Minibinder mutations against a UspA domain-containing protein

The target, a UspA domain-containing protein: MFEIKPKRFHRILVGVDDAPDARAAFAYAVDKAVRDNSELGIVSIYETSGVNVYQFLDKDFTHSSREEMEKRIDQYVQAAIDYGVDPKKITAIVDQGERPAERICNHVIPEFEPDLLIVGSIGKSGSRKTVGSQASYMVKHAGTSVFVIRTNQDAAE

The starting binder, 66 residues long: DEDEELVRLVMEHVPGAERAEVFEQDGDRYLAVEFRKPGQPNIIVHKLLKPKSSLESVASAFMPRQ

Computed backbone of the complex, before any changes:
Amino acid sequence: MFEIKPKRFHRILVGVDDAPDARAAFAYAVDKAVRDNSELGIVSIYETSGVNVYQFLDKDFTHSSREEMEKRIDQYVQAAIDYGVDPKKITAIVDQGERPAERICNHVIPEFEPDLLIVGSIGKSGSRKTVGSQASYMVKHAGTSVFVIRTNQDAAE
Amino acid sequence: DEDEELVRLVMEHVPGAERAEVFEQDGDRYLAVEFRKPGQPNIIVHKLLKPKSSLESVASAFMPRQ
């Protein structure tokens, strides 16, 4: 009889935005942090690709300001607390960069030092066999274990 | 083969795993484990399979603590 013991992750970093896969990744991460009694880092990266006039400044675009992102990450922090993560073990991280996946791998991970990164996969297909390009980058460059989360769109009904 | 054995280990040892499979994307091998979530869409968790990882270490990453 082979005995396989659970691996405990002590410092979990989860990337969040409002996309369905990222929300699923967040839910998975908070549940795992409670079960493992882990430190939980919650990171949101504001994408700053191109600041020239082609980004067109209007009222909706200004809602992506750093202050707005800090308000949104506070909502994720509260949700983690409501789920059961110890508030003393939560670190909220708001950052910005032209390439969010590179920013996470090259700046956030070295600072937070997670042993597990959890991120959503970007995609419309819902295929089990697709990992988005940003998630693929992080899988290869994070220097730590990475889980990429996708929702199965068939089961919503 | 090794992929079939990994799938068997996951299905045997990871509670809540409804389906598991190994696939390749752009030369990288991934394990995909699908979990049923009551009242929600199932989720699929992907992990890159590195050449040096043992099957047991991969499966253990998905196992809940007691």
């Amino acid at each position: 009889m082979f005995e396989i013991k659970p691996k405990r992750f002590h410092r979990i970093l989860v990337g969040v935005d409002d996309a369905p896969d990222a929300r699923a990744a967040f839910a998975y991460a908070v549940d795992k942090a409670v079960r493992d009694n882990s430190e939980l880092g919650i990171v949101s990266i504001y994408e700053t690709s191109g600041v020239n006039v082609y980004q067109f400044l209007d009222k909706d675009f200004t809602h992506s300001s750093r202050e707005e992102m800090e308000k949104r990450i506070d909502q994720y922090v509260q949700a983690a607390i409501d789920y059961g993560v110890d508030p003393k073990k939560i670190t909220a991280i708001v950052d910005q960069g032209e390439r969010p996946a590179e920013r996470i791998c090259n700046h956030v991970i070295p600072e937070f030092e997670p042993d597990l990164l959890i991120v959503g996969s970007i995609g419309k297909s819902g295929s089990r066999k697709t990992v988005g390009s940003q998630a693929s980058y992080m899988v290869k460059h994070a220097g730590t274990s990475v889980f990429v989360i996708r929702t199965n769109q068939d089961a919503a009904e | 083969d090794e992929d079939e054995e990994l799938v068997r280990l996951v299905m045997e040892h990871v509670p809540g795993a409804e389906r598991a499979e190994v696939f390749e994307q752009d030369g990288d091998r991934y394990l995909a484990v699908e979990f049923r979530k009551p009242g929600q869409p199932n989720i699929i968790v992907h992990k890159l399979l590195k050449p040096k990882s043992s099957l047991e270490s991969v499966a253990s990453a998905f196992m809940p603590r007691q």

The site centred on the target strand V146–T151, which paired with the binder's third strand. On one side lay target Y28 and the N-terminal loop around I4 and P6; on the other, the R128–V131 loop and the helix bearing V139 and K140. All structures and binding changes described here were computed, not measured.

Design 1. Y30I changed a tyrosine on the binder's second strand that rested on target V131 and V139. Against the starting design, it lost on predicted binding. The isoleucine only grazed V131, probably because it lacked the ring's reach across both valines. The starting sequence remained the working design.

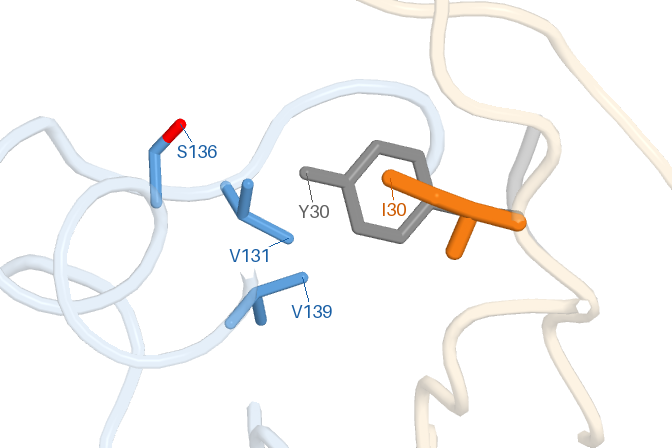
Y30I beside target V131, S136 and V139, with the old side chain gray, the new one orange and target residues blue. Throughout, dashed lines are the polar contacts of just the one model drawn; the text follows the consensus of the predictions, so the two can differ.

Design 2. N42V/S60V changed a binder loop residue whose backbone hydrogen-bonded to target N152, and a second-helix serine that touched target P6 and bonded backbone to backbone with K7. With both in place, the binder was predicted to bind far more loosely. No reliable pose emerged. Branched valines may have disturbed the backbone geometry behind those bonds, but neither was tried alone.

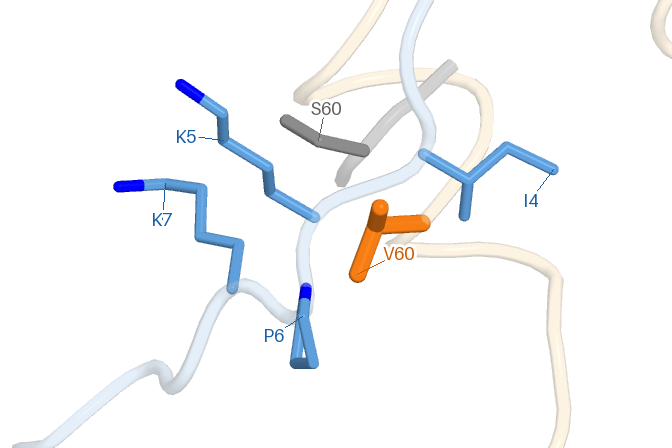
S60V with target I4, K5, P6 and K7.

Design 3. F23L/E34G replaced a first-strand phenylalanine lying against target K129 and a second-strand glutamate that formed a salt bridge with target R128 and a hydrogen bond with N152. The short version: likely much worse binding. The binder could not be placed with confidence. Glycine removes the charge and tends to destabilize strands, a plausible cause, though the leucine may have contributed.

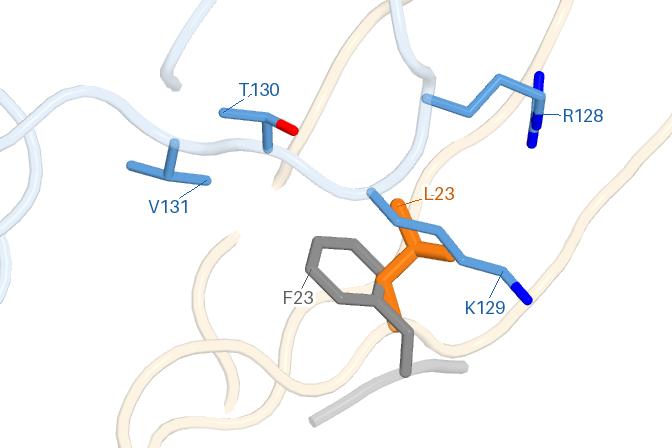
F23L, laid onto the earlier design's pose, with target R128, K129, T130 and V131.

Design 4. S60Q changed only the serine beside target P6 and K7. Against the working design, it likely lost on binding. Glutamine kept the backbone bond to K7, left P6 for I4 and K5, and hydrogen-bonded to the K5 backbone. These additions did not explain the loss; a small residue may simply fit better against this loop.

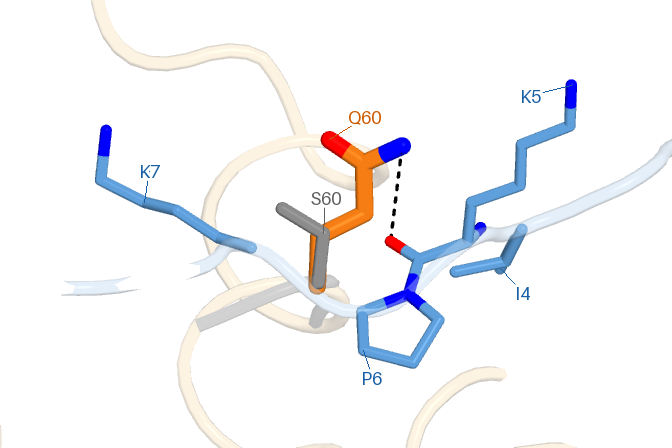
S60Q with target I4, K5, P6 and K7.

Design 5. F23Q/V45F altered the binder ring against target K129 and a third-strand valine nestled among target Y28, F147 and I149. Once both were introduced, modelled binding was far looser. There was no trustworthy pose to inspect. Phenylalanine may have overfilled the valine's space and pushed the paired strands apart, although its effect was not separated from F23Q.

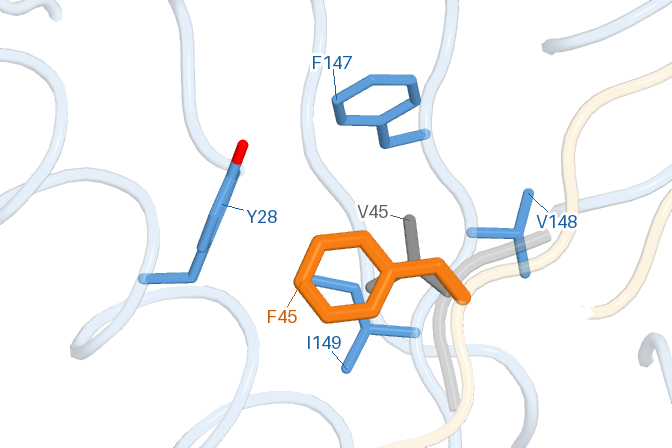
V45F with target Y28, F147, V148 and I149.

Design 6. Q25S/I43G shortened a first-strand glutamine, which touched target V131 and hydrogen-bonded to its backbone, and a third-strand isoleucine resting on target Y28. In brief, the prediction was much worse binding. Serine only brushed V131, and glycine left Y28 for a marginal contact with target R150. Losing the hydrogen bond, the hydrophobic cover or both probably accounted for the drop.

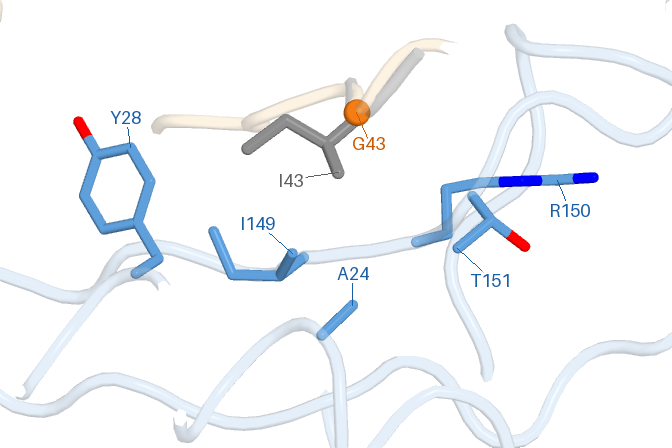
I43G with target A24, Y28, I149, R150 and T151.

Design 7. H13Q/E34K changed a first-helix histidine lying on target I4 and the glutamate paired with target R128 and N152. Against the working design, the pair lost heavily on predicted binding. The pose was uncertain. Lysine beside R128 would turn attraction into repulsion, a reading consistent with design 3, but both E34 mutations came with a second change.

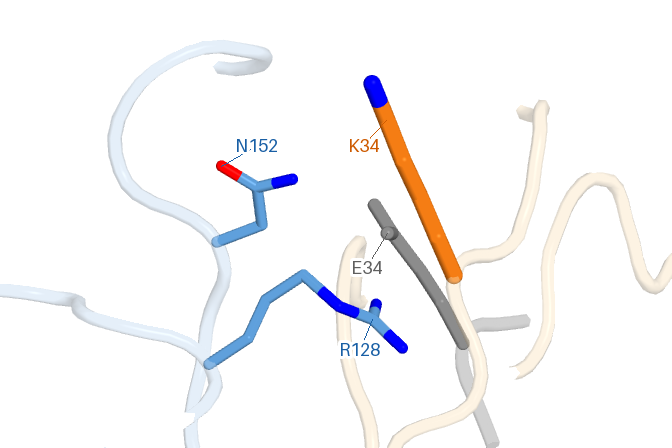
E34K, laid onto the earlier design's pose, with target R128 and N152.

Design 8. Q25G/L48W replaced the glutamine bonded to target V131 and a third-strand leucine resting on target V139. With this pair adopted, the binder was expected to bind more loosely. Tryptophan reached both V139 and K140, while glycine made no lasting contact and binder Y30 slipped off V139. The missing glutamine bond or crowding by tryptophan could each have been responsible.

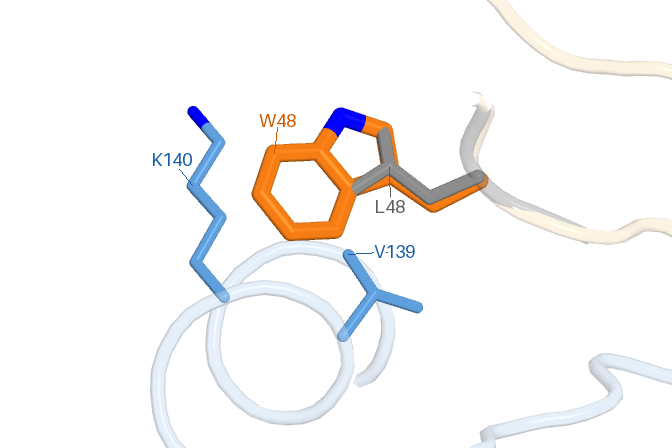
L48W with target V139 and K140.

Design 9. D28Q/A32R changed two second-strand residues: an aspartate salt-bridged to target K140 and an alanine that grazed target R128. The short version: likely far worse binding. The binder took a different pose, with arginine paired to target E111 and glutamine making no stable contact. Removing an acid and adding a base probably made it a poorer match for the positively charged original site.

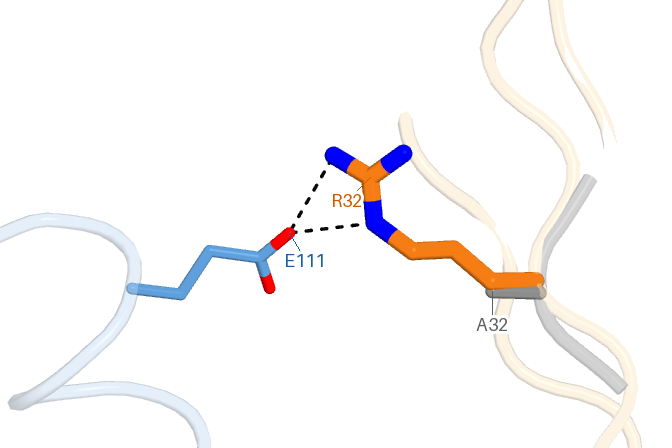
A32R with target E111, the old binder laid onto the new pose.

Design 10. K37R exchanged a binder loop lysine that had no consistent contact with the target. Against the working design, it likely won on binding. Arginine lightly touched target A24 and T151, and binder I43 gained contact with target I149. Binder R19 moved away from the like-charged target R128, though binder E21 also lost its salt bridge there. Better seating of the third strand may have helped, but the contacts gave no clear explanation. This became the working design.

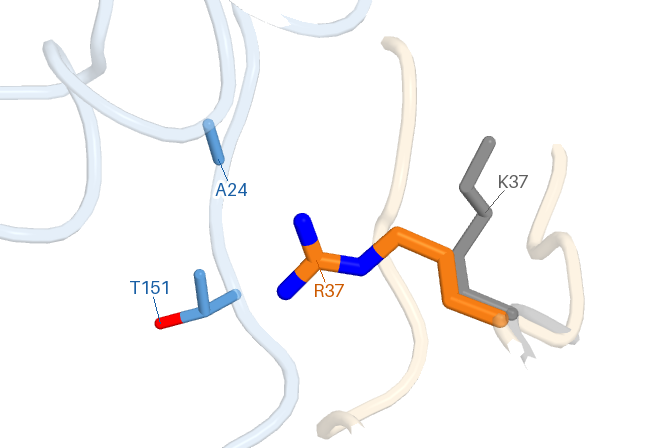
K37R with target A24 and T151.

Design 11. L48K put a charge in place of the binder leucine on target V139. Once it was introduced, predicted binding was far looser. Lysine still lay against V139, so the likely cost was chemical: a charged group on a hydrophobic spot, near the target's own positive K140.

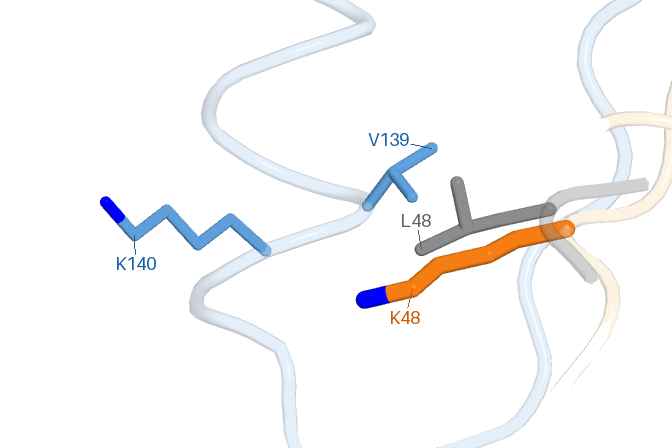
L48K with target V139 and K140.

Design 12. F23V shrank the first-strand phenylalanine, which in the working design rested on target T130. In short, there was likely no change in binding. Valine hardly reached T130, suggesting that the ring contributed little. That cast more suspicion on E34G and V45F in designs 3 and 5, without clearing leucine or glutamine at position 23. F23 was retained.

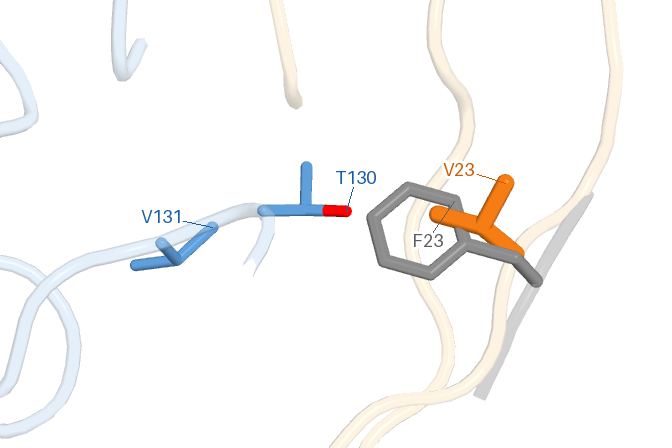
F23V with target T130 and V131.

Design 13. A59V/P64M changed a second-helix alanine with no regular target contact and a proline in the binder's tail that skimmed target P6. Against the working design, the pair won on predicted binding. Valine settled on target I4, methionine lay across target Y28, K32 and R35, and binder R65 gained contact with P6. Both mutations plausibly buried more nonpolar surface, including the hydrocarbon stems of K32 and R35, but their shares were not separated. Both joined K37R in the working design.

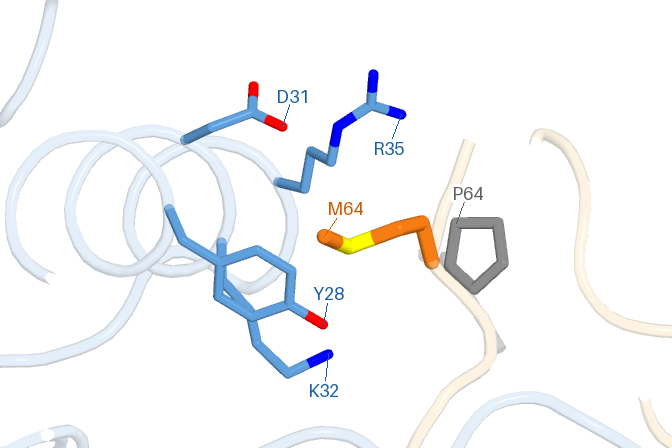
P64M with target Y28, D31, K32 and R35.

Design 14. H46Y/K47Y changed neighbours on the binder's third strand. The histidine touched target V131 and V148 and hydrogen-bonded to the backbones of R128 and V148; the lysine lay on target F147. With both tyrosines in place, the binder was predicted to bind about as before. Y46 kept the backbone pairing and the bond to R128, lost its side-chain bond to V148, and added packing against R128 and R150. Y47 stayed on F147. Gains and losses may have cancelled, and the pair was not kept.

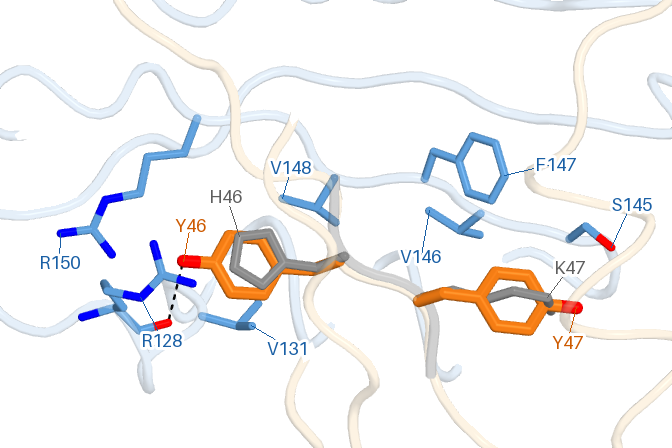
H46Y/K47Y with target R128, V131, F147, V148 and R150.

Design 15. R8Y/I44A changed a first-helix arginine with no persistent target contact and a third-strand isoleucine that lay against target R128 and N152 and paired its backbone with R150. The short version: likely much worse binding. Tyrosine also stayed clear of the target, but the pose shifted and alanine landed on target F147. Binder Q25 and Y30 lost their hydrogen bond and packing, respectively, at target V131, and binder D28 lost K140. Isoleucine probably helped hold the strands in register, though an indirect effect of R8Y remained possible.

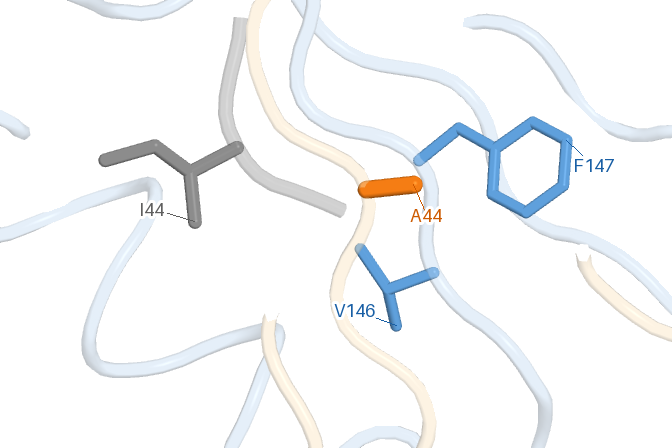
I44A with target V146 and F147, the old binder laid onto the new pose.

Design 16. A61M enlarged a second-helix alanine that touched target F9. Against the working design, it likely tied on binding. Methionine reached target K7, F9 and F147, and its backbone hydrogen-bonded to K32. The added contacts brought no evident benefit, perhaps because confining a flexible side chain offset them, and A61 stayed.

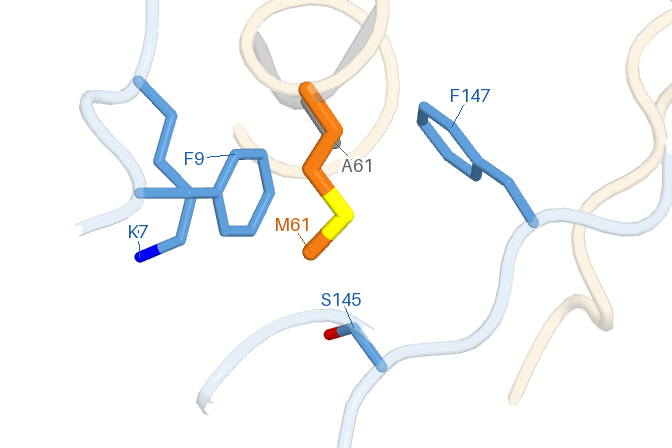
A61M with target K7, F9, S145 and F147.

The best overall was design 13, carrying K37R/A59V/P64M. It had a confidently modelled interface and was predicted to bind far better than the starting design.

Its sequence: DEDEELVRLVMEHVPGAERAEVFEQDGDRYLAVEFRRPGQPNIIVHKLLKPKSSLESVVSAFMMRQ

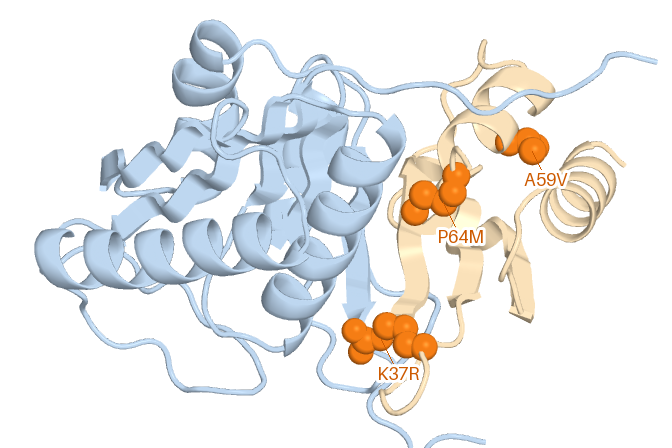
The final complex, with the target pale blue, the binder pale orange and side chains that differ from the start as orange spheres.

For this target, the predictions favored a binder strand paired with target V148 and R150, with branched hydrophobic residues at binder positions 43–45 against Y28, F147, I149 and the stem of R128. Around it they favored binder Y30 across target V131 and V139, leucine at 48, glutamine at 25 to reach the V131 backbone, and acids at 28 and 34 facing target K140 and R128. Of these, only positions 30 and 48 were changed alone. The predicted gains came at the edges, from arginine at binder 37 and from valine at 59 together with methionine at 64, covering target I4 and Y28. Binder positions 23 and 61 tolerated valine and methionine, and 46 and 47 tolerated a pair of tyrosines.

The predictions argued against lysine at binder 48, isoleucine at 30 and anything larger than serine at 60 among the residues tried. On the weaker evidence of paired mutations, they also argued against removing the acids or the glutamine at 25, trimming 43 or 44, and enlarging 45.